Scientist: Let's start with the sequences. The target is a MazF-family toxin from Limosilactobacillus, the toxin half of a toxin-antitoxin pair, and the binder is a nanobody. Residues are numbered sequentially along each chain.

Target sequence: MSKEYYCQGDVLYFDFGALEGNEIGGIRPAVVLSTNAYNKHTQSLIVLPVTTRGTNFNCYVPLYGYKNVHGRVNTAQIYSFSTDRARSLPIDHLTFEDFRRIRLKTMENIL

Starting nanobody: QVQLQESGGGLVQPGGSLRLSCAASGRTFGINNMSWFRQAPGKEREFVATALWSSDDTFYADSVQGRFTVSRDNAKNTVYLQMNSLKPEDTAVYYCAIRILLGGGRSAVYWGQGTQVTVSS

Predicted starting complex, target first:
Amino acid sequence: MSKEYYCQGDVLYFDFGALEGNEIGGIRPAVVLSTNAYNKHTQSLIVLPVTTRGTNFNCYVPLYGYKNVHGRVNTAQIYSFSTDRARSLPIDHLTFEDFRRIRLKTMENIL
Amino acid sequence: QVQLQESGGGLVQPGGSLRLSCAASGRTFGINNMSWFRQAPGKEREFVATALWSSDDTFYADSVQGRFTVSRDNAKNTVYLQMNSLKPEDTAVYYCAIRILLGGGRSAVYWGQGTQVTVSS
């Protein structure tokens, strides 16, 4: 038996719940942005939602070539939620280059 | 502790069907989801399908969407995988996994021993 630890760069189905306005809600793919140490220590994940809808905003980072995840990562909607909201085990893992691009874009939104 | 027992694997011709079962026993309180993964020789284990325990939501890998159906029987703590239109690429050991919530944001994942599915003429 192995203990479940979600890793930075994992993609999994995640329940964002009922949200308002232009917020991306419901169960959809999410990228784990937070570090492995944060995830383990806090039992929480900092996540970014993946969407196939919406216009081509500068804060969206497209994902190509993955087995399961399709769409664009919304780097402007940063959520820290309980790991209990995870609705799957990891379905994909981002390449280093894609994760680096997403992290940089996310930081640009808050600098 | 949780024990998982997969069954239903075997040899089948391309285009054929199989139905896999995975029964959970032991301390099964707090089931969040049950999933199927598969691993072909020399390849990494990959996601196949997930069934949520508290809703009818299901999710599938692209490679099986439209061909495989995951379902569950909560009373029996059992998940099923109906595999239709099988292809040689589906040849793998299929593993059942269960995620159980322990409270406080902690969870445990248990894996079965796996069941072999072979698709060849």
């Amino acid at each position: 038996m192995s203990k479940e630890y979600y890793c930075q760069g994992d993609v999994l189905y995640f329940d964002f719940g009922a949200l308002e306005g232009n917020e991306i809600g419901g169960i959809r793919p999410a990228v784990v942005l937070s570090t492995n140490a944060y995830n383990k220590h806090t039992q929480s994940l900092i996540v970014l939602p993946v969407t196939t809808r919406g216009t081509n905003f500068n804060c969206y980072v497209p994902l190509y070539g993955y087995k399961n995840v399709h769409g664009r990562v919304n780097t402007a909607q940063i959520y820290s939620f309980s790991t209990d909201r995870a609705r799957s085990l990891p379905i994909d893992h981002l390449t280093f280059e894609d994760f680096r691009r997403i992290r940089l874009k996310t930081m640009e939104n808050i600098l | 502790q949780v024990q998982l027992q997969e069954s239903g694997g075997g040899l089948v011709q391309p285009g054929g069907s199989l139905r896999l079962s995975c029964a959970a026993s032991g301390r099964t309180f707090g089931i969040n989801n049950m999933s199927w993964f598969r691993q072909a020789p020399g390849k990494e284990r990959e996601f196949v399908a997930t069934a949520l325990w508290s809703s009818d939501d299901t999710f599938y890998a692209d490679s099986v969407q439209g061909r495989f159906t995951v379902s569950r029987d909560n009373a029996k703590n059992t998940v099923y995988l109906q595999m239709n239109s099988l292809k040689p690429e589906d040849t793998a050991v299929y593993y059942c996994a269960i995620r159980i919530l322990l409270g406080g944001g902690r969870s445990a994942v248990y894996w079965g021993q796996g069941t072999q599915v072979t698709v060849s003429s």

How does the starting design sit?

Colleague: One caution first: poses and binding changes alike come from a structure prediction model, and nothing here is measured at the bench. In the modelled pose, the nanobody's Phe37, Val109 and Trp111 gather on the target's Leu89, while Phe47 rests on Ile91. In CDR2, Leu52 lies on the target's Arg87, Asp57 contacts Ile27, and Phe59 covers Tyr13 and Ile27. In CDR3, the Arg99 side chain hydrogen-bonds to Tyr6 and to the backbone of Thr83 and Ala86, Leu101 meets Asp84, Arg106 meets Gln43, and Tyr110 meets Met1. At the framework edge, Glu46 forms a salt bridge with Lys67, and Asp62 bonds to Asn68 through its own backbone and also engages His70.

Scientist: So this design is our first reference, and a variant replaces it only if it is predicted to bind better. The first step puts tryptophan in place of Asn33, glycine in place of Leu52 and leucine in place of Phe59. Asn33, in CDR1, only grazes the target's Arg87 and Ser88. How does the variant stack up on binding?

Colleague: Far behind the reference, by prediction. The model finds no pose it trusts, so there are no new contacts to read. One likely factor is that glycine has no side chain to lay over Arg87, but the three substitutions can't be separated.

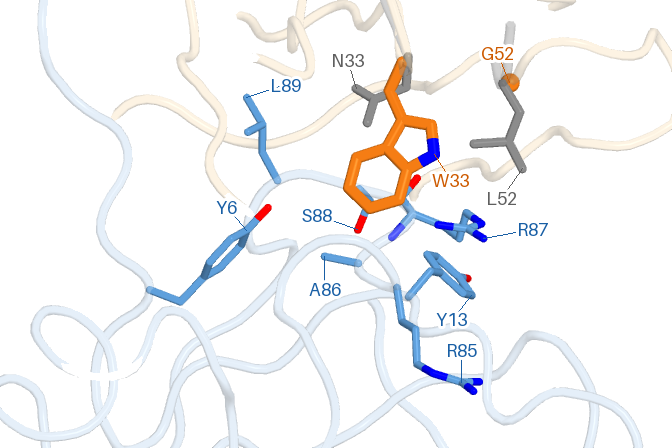
Tryptophan in place of Asn33 and glycine in place of Leu52, with the old side chains gray, the new ones orange and target residues including Arg87, Ser88 and Leu89 blue, the variant laid onto the earlier pose. Dashes in these pictures mark polar contacts in a single prediction; only those that persist from model to model count as bonds in the text.

Scientist: The next step keeps Asn33 and puts tyrosine in place of Leu52, alanine in place of Phe59 and leucine in place of Gly105. Gly105, in CDR3, lightly touches the target's Gln43, Ser82, Thr83 and Asp84. How does this change binding?

Colleague: It is predicted to erode it badly, again without a dependable pose. Alanine is probably too small to cover Tyr13 and Ile27 as the phenylalanine ring does, though the other two changes may contribute.

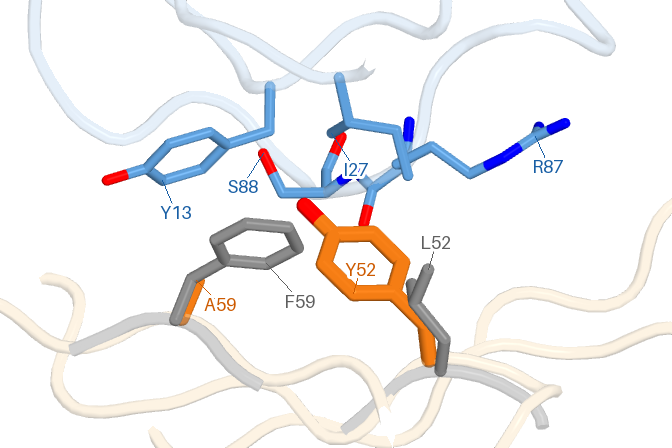
Tyrosine in place of Leu52 and alanine in place of Phe59, near the target's Tyr13, Ile27 and Arg87, laid onto the earlier pose.

Scientist: Now CDR1 again: aspartate in place of Asn32 and histidine in place of Asn33, plus alanine in place of Thr58 in CDR2. Asn32 brushes the target's Asp84, Ala86 and Arg87, and Thr58 has no steady contact. Gain, loss or neutral?

Colleague: A predicted gain, so this variant becomes the reference. Asp32 now forms a salt bridge with Arg87, and His33 settles on Arg87, Ser88 and Leu89. Opposite charges at 32 and a ring at 33 plausibly help; Ala58 still touches nothing steadily.

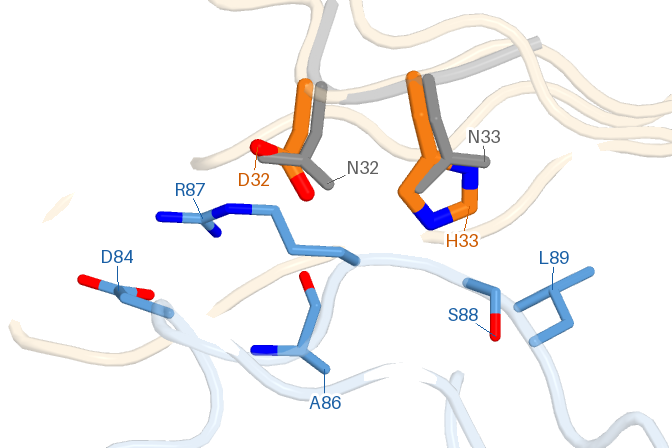
Aspartate in place of Asn32 and histidine in place of Asn33, near the target's Arg87, Ser88 and Leu89.

Scientist: On that reference, the step is isoleucine in place of Phe59, aspartate in place of Gly105 and threonine in place of Val109. Val109 now rests on the target's Leu89. Does it look like a gain or a loss?

Colleague: Seemingly a loss, and a large one, in the predictions. The pose is not reliable enough to show contacts. Isoleucine is greasy but lacks the aromatic ring, and threonine is more polar than valine beside Leu89; either could matter.

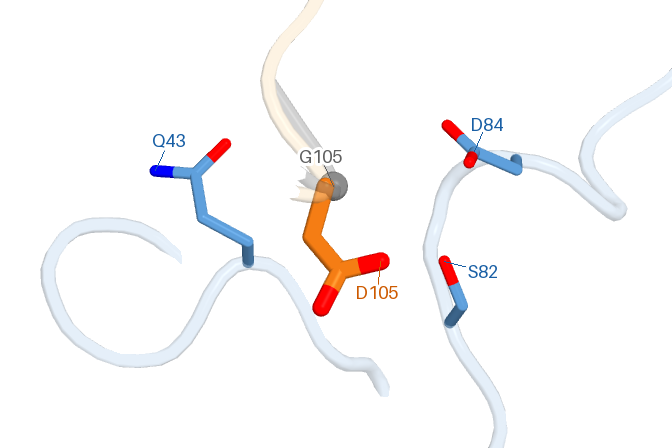
Aspartate in place of Gly105, with the target's Gln43, Ser82 and Asp84.

Scientist: Next come glutamine in place of Thr50, glutamate in place of Arg99 and isoleucine in place of Arg106. Thr50, in CDR2, sits against the target's Ser88; Arg99 keeps its hydrogen bonds, and Arg106 just reaches Gln43. What is the impact on binding strength?

Colleague: Predicted binding strength falls sharply, and no trustworthy pose emerges. Glutamate reverses the charge at 99, close to the target's acidic Asp84, which probably hurts. The other two changes remain possible contributors.

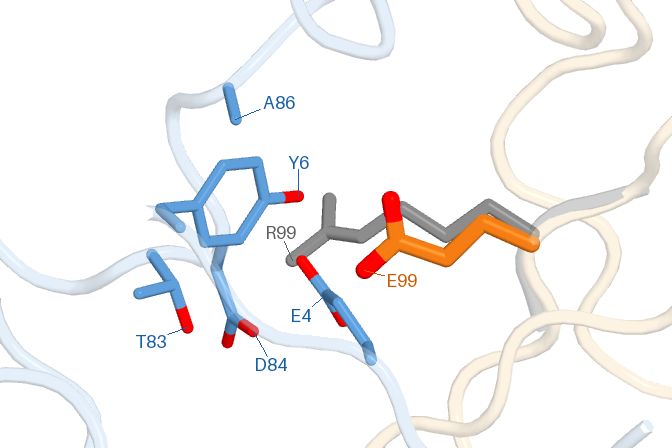
Glutamate in place of Arg99, near the target's Tyr6, Thr83, Asp84 and Ala86, laid onto the earlier pose.

Scientist: This step has asparagine in place of Gly30, tyrosine in place of His33 and asparagine in place of Val109. Gly30, in CDR1, has no steady contact. Should the variant count as a downgrade?

Colleague: Yes, a severe one by prediction, with no pose firm enough to interpret. Asparagine is a polar substitute for a greasy residue facing Leu89, a likely weakness, but Tyr33 changes at the same time.

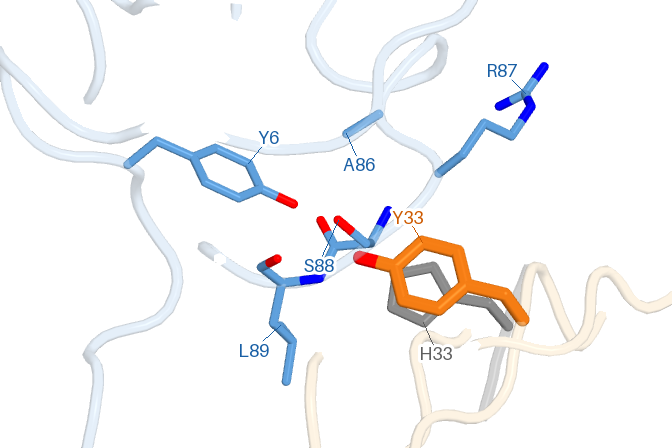
Tyrosine in place of His33, near the target's Arg87, Ser88 and Leu89.

Scientist: Then tyrosine in place of Phe59, asparagine in place of Gly105 and isoleucine in place of Val109. How does it compare with the reference?

Colleague: Far behind it, in the model's ranking. Yet Tyr59 still covers Tyr13 and Ile27, Asn105 hydrogen-bonds to Ser82, and Ile109 reaches Glu4 as well as Leu89. Arg99 even adds a bond to Thr83. The contacts don't explain this drop.

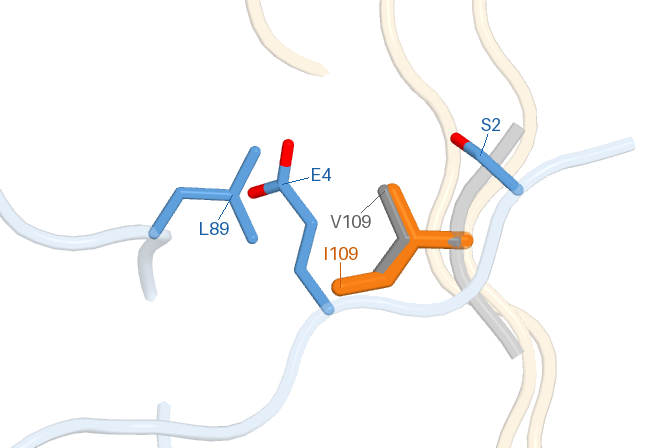
Isoleucine in place of Val109, near the target's Ser2, Glu4 and Leu89.

Scientist: The next step is asparagine in place of Gly30, glutamate in place of Asp57 and arginine in place of Gly105. Asp57 now only skims the target's Ile27. What happens to binding?

Colleague: It is predicted to stay about as it is, so the reference stands. Arg105 leans on Ser82, Glu57 still skims Ile27, and Asn30 touches nothing steadily. The added contact is probably too peripheral to count for much.

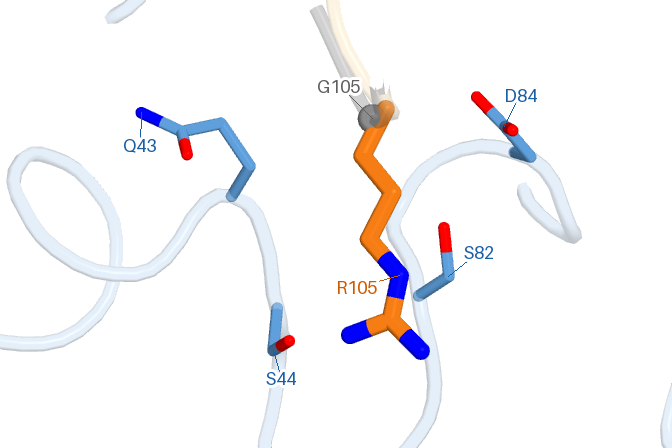
Arginine in place of Gly105, near the target's Gln43, Ser44, Ser82 and Asp84.

Scientist: Now aspartate in place of His33, leucine in place of Phe59 and glutamine in place of Ala97. Ala97, in CDR3, lightly touches the target's Leu89. Which label fits?

Colleague: Loss, a large one by prediction, and the pose is again too uncertain to read. Aspartate gives up the ring that lies on Leu89, and leucine gives up the one on Tyr13; both are plausible causes.

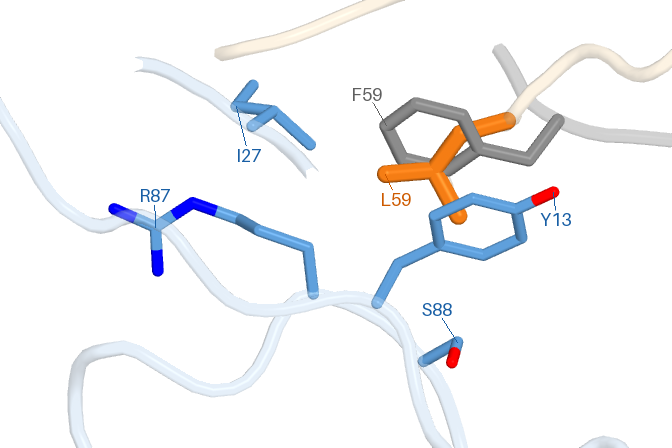
Leucine in place of Phe59, near the target's Tyr13 and Ile27.

Scientist: This one has glycine in place of Asp32, tryptophan in place of Ser107 and serine in place of Ala108. Asp32 holds the salt bridge to the target's Arg87; the two CDR3 residues have no steady contact. Gain or loss?

Colleague: Seemingly neither; the predictions call it a wash. Gly32 loses the salt bridge, while Trp107 lies against Tyr5 and Tyr6, so a loss and a gain may offset each other. Arg99 swaps its bond to the Ala86 backbone for one to Thr83.

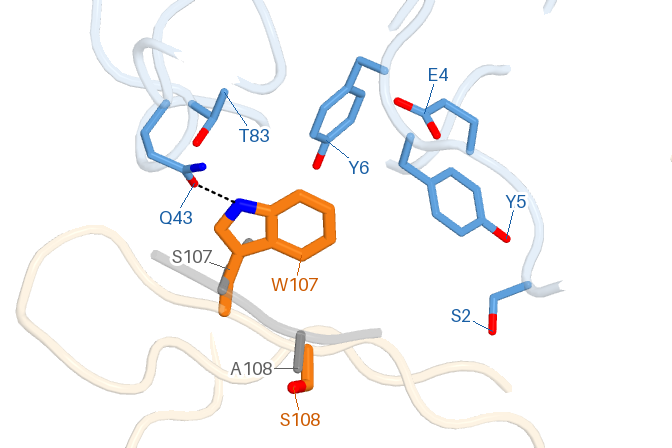
Tryptophan in place of Ser107 and serine in place of Ala108, near the target's Tyr5 and Tyr6.

Scientist: With Asp32 retained, the step is tryptophan in place of His33, glutamate in place of Gly105 and leucine in place of Arg106. How does binding strength respond?

Colleague: It drops sharply, as predicted. Trp33 still covers Arg87, Ser88 and Leu89 and bonds to the Ala86 backbone. Around it, though, Thr50 leaves Ser88, and Arg99 trades its Tyr6 bond for a salt bridge with Asp84, near the like-charged Arg87. Tryptophan's bulk may disturb its neighbours, but this remains a guess.

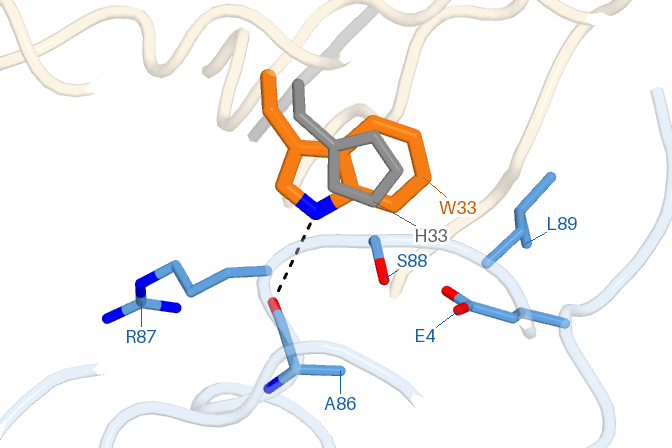
Tryptophan in place of His33, near the target's Ala86, Arg87, Ser88 and Leu89.

Scientist: Next, phenylalanine in place of His33, aspartate in place of Ser54 and glutamate in place of Asp57. Ser54, in CDR2, has no steady contact. Is this a downgrade?

Colleague: No, a predicted upgrade, and it becomes the reference. Phe33 keeps the contacts with Arg87, Ser88 and Leu89, even though the Asp32 salt bridge and the Arg99 bond to Tyr6 disappear. A less polar ring probably suits Leu89 better. Asp54 and Glu57 add no new contact, but their share is unresolved.

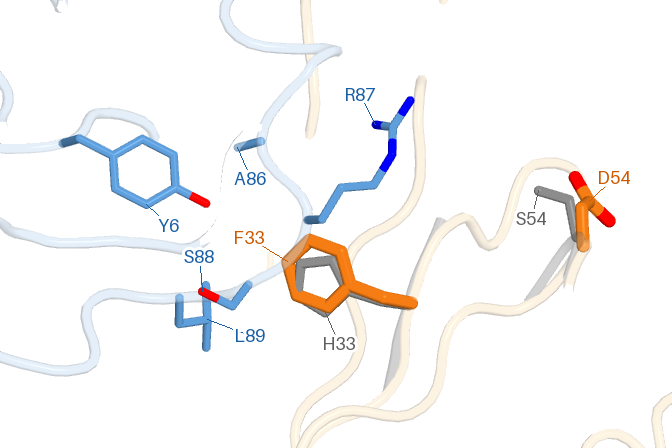
Phenylalanine in place of His33 and aspartate in place of Ser54, near the target's Arg87, Ser88 and Leu89.

Scientist: From there, leucine in place of Ala97, asparagine in place of Gly105 and glycine in place of Ser107, which now grazes the target's Glu4. Ahead of the reference, or behind?

Colleague: Roughly level, by prediction, so nothing carries forward. Leu97 lies on Leu89, and Asn105 meets Gln43 and bonds to Ser82, but Phe33 loses Leu89. One greasy contact may simply replace another.

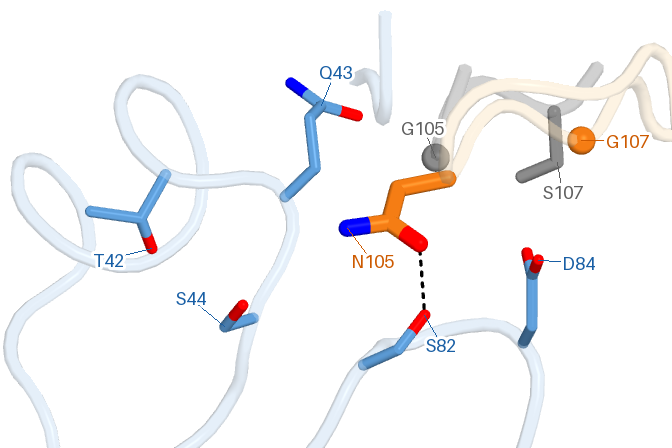
Asparagine in place of Gly105 and glycine in place of Ser107, near the target's Gln43, Ser44 and Ser82.

Scientist: The next step puts leucine in place of Trp53, phenylalanine in place of Leu101 and glycine in place of Val109. Trp53, in CDR2, has no steady contact; Leu101 lies on the target's Asp84. What is the effect?

Colleague: It is predicted to erode binding badly. The whole pose shifts: Phe101 covers Thr83 and Asp84, but Gly109 no longer holds Leu89, and the backbone bond from Asp62 to Asn68 is lost. Losing valine's greasy side chain is a likely contributor, not an isolated cause.

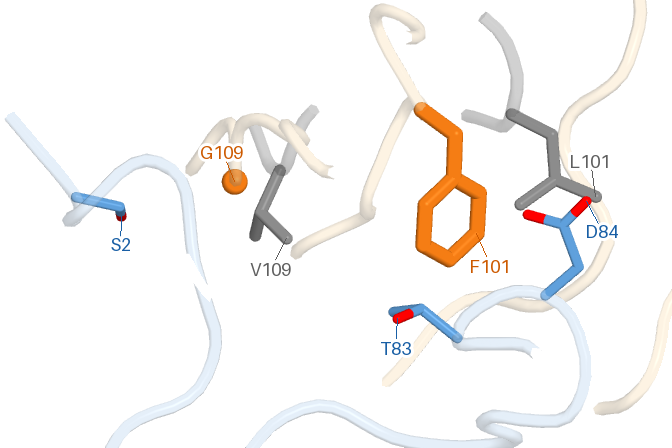
Phenylalanine in place of Leu101 and glycine in place of Val109, near the target's Ser2, Thr83 and Asp84, with the old binder laid onto the new pose.

Scientist: Now asparagine in place of Asp32, lysine in place of Arg106 and glutamine in place of Tyr110. All three old residues touch only lightly: Asp32 at the target's Asp84 and Ala86, Arg106 at Gln43 and Asp84, Tyr110 at Met1. Gain, loss or neutral?

Colleague: Loss, a plain one by prediction. Gln110 drops Met1, Lys106 keeps only Gln43, and Arg99 loses its bond to the Ala86 backbone. Polar glutamine probably suits Met1 less well than tyrosine, but the contacts don't settle which change matters.

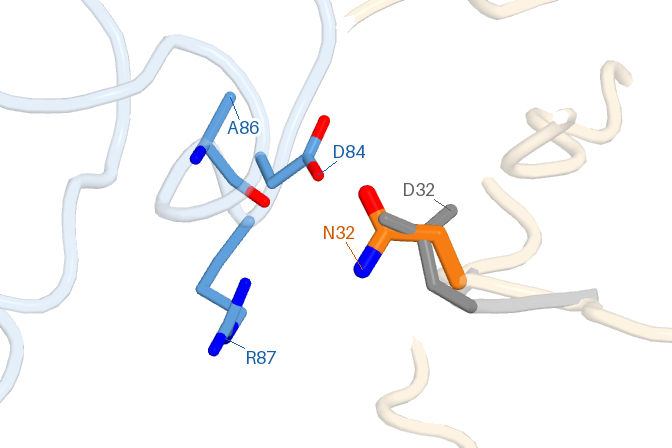
Asparagine in place of Asp32, near the target's Asp84, Ala86 and Arg87.

Scientist: Next, glutamine in place of Phe33, methionine in place of Leu101 and proline in place of Arg106. Does that look better or worse?

Colleague: Seemingly a loss, in the model's view. Gln33 gains hydrogen bonds to the backbone of Ala86 and Ser88 but leaves Leu89, while Met101 stays on Asp84 and Pro106 meets Gln43. Swapping a greasy ring for a polar chain is a reasonable suspect.

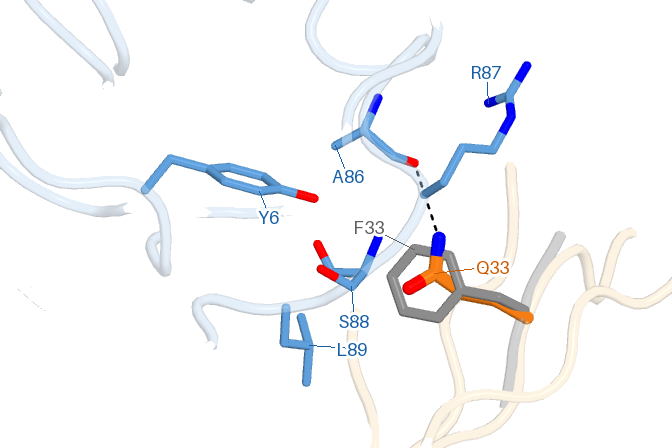
Glutamine in place of Phe33, near the target's Ala86, Arg87, Ser88 and Leu89.

Scientist: Another at that position: asparagine in place of Phe33, with asparagine in place of Gly30 and arginine in place of Gly105. What happens to binding strength?

Colleague: Predicted strength decreases. Arg105 gains several contacts around Gln43, Ser44, Ser82 and Thr83, and both Asp32 and Asp54 form salt bridges with Arg87. Asn33, however, keeps only a bond to the Arg87 backbone. The added polar contacts apparently don't repay the lost ring.

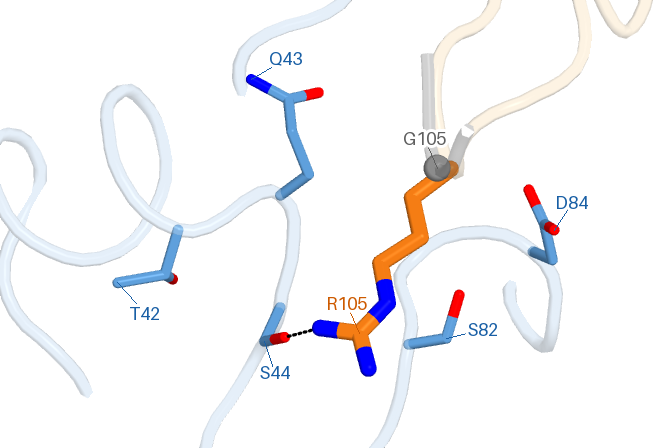
Arginine in place of Gly105, near the target's Gln43, Ser44 and Ser82.

Scientist: Then tyrosine in place of Phe33, tyrosine in place of Leu52 and glutamate in place of Arg99, whose side chain now bonds to the backbone of the target's Thr83, Asp84 and Ala86. A downgrade?

Colleague: Yes, a severe one by prediction, with no pose clear enough to read. Reversing the charge at 99 near Asp84 is again a likely problem, though not the only candidate.

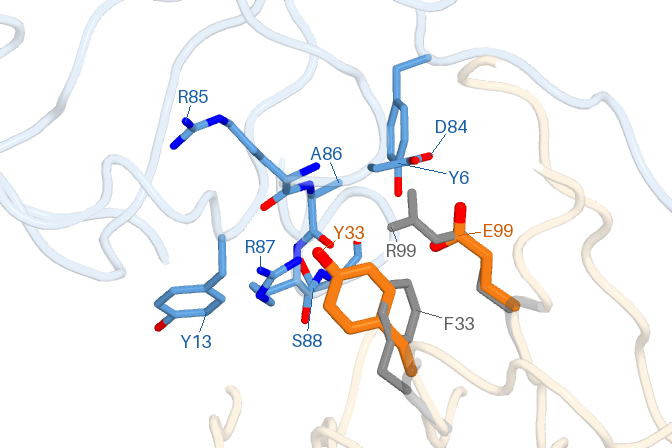
Tyrosine in place of Phe33 and glutamate in place of Arg99, near the target's Asp84, Ala86 and Arg87, laid onto the earlier pose.

Scientist: And tyrosine in place of Phe33 with Leu52 and Arg99 intact, but methionine in place of Glu57 and isoleucine in place of Ser107? Glu57 skims the target's Ile27, and Ser107 grazes Glu4. How does it rank?

Colleague: Far behind the reference, the model predicts, with no settled pose. Tyrosine adds a polar hydroxyl to the ring that meets Leu89, which may be unwelcome, but its partners could also be at fault.

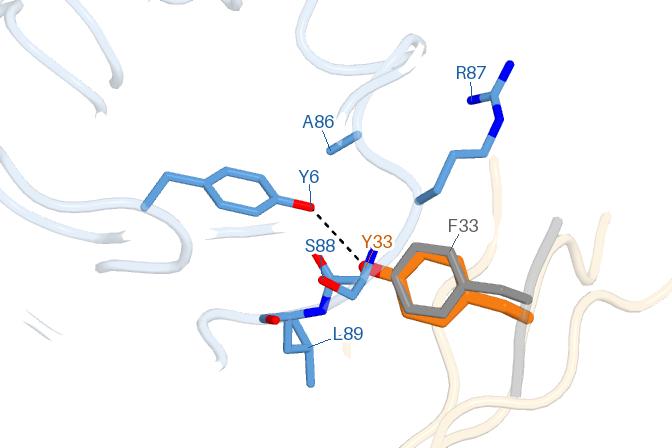
Tyrosine in place of Phe33, near the target's Arg87, Ser88 and Leu89.

Scientist: Which design stands at the end?

Colleague: The one carrying Asp32, Phe33, Asp54, Glu57 and Ala58, predicted to bind far better than the start.

Final nanobody: QVQLQESGGGLVQPGGSLRLSCAASGRTFGIDFMSWFRQAPGKEREFVATALWDSDEAFYADSVQGRFTVSRDNAKNTVYLQMNSLKPEDTAVYYCAIRILLGGGRSAVYWGQGTQVTVSS

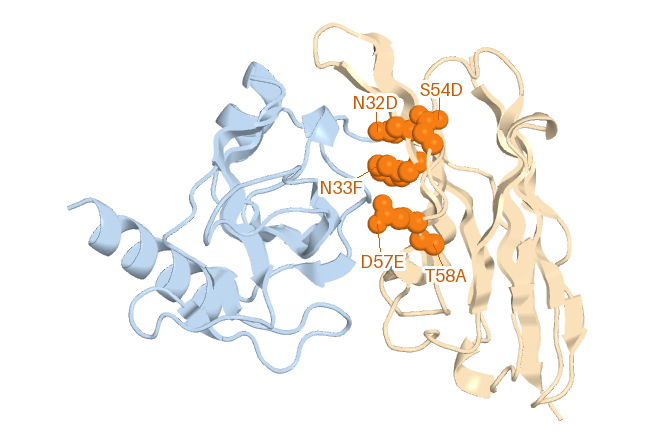
The whole final complex, with the target pale blue, the binder pale orange and the side chains that differ from the start shown as orange spheres.

Scientist: So what does this target want from a binder?

Colleague: The predictions favor a greasy, aromatic centre over Leu89, framed by a few polar anchors. At 33, phenylalanine does best, with histidine next. Glutamine and asparagine fall behind, and variants with tyrosine, tryptophan or aspartate there fall far behind, always with other changes alongside. Keep phenylalanine at 59 for Tyr13 and Ile27: every variant that replaces it does much worse, even with tyrosine, which keeps the contacts. Keep valine at 109 on Leu89 and leucine at 52 on Arg87; every variant changing either does much worse too.

At 99, favor arginine, which reaches the backbone around Thr83 to Ala86, and avoid glutamate. Leucine at 101 also looks worth keeping, with less certainty. Position 105 tolerates asparagine or arginine in some combinations, but extra contacts there bring no predicted gain. Aspartate at 32 can pair with Arg87, yet that salt bridge seems dispensable. Since substitutions always come in threes, these are leanings, not isolated effects.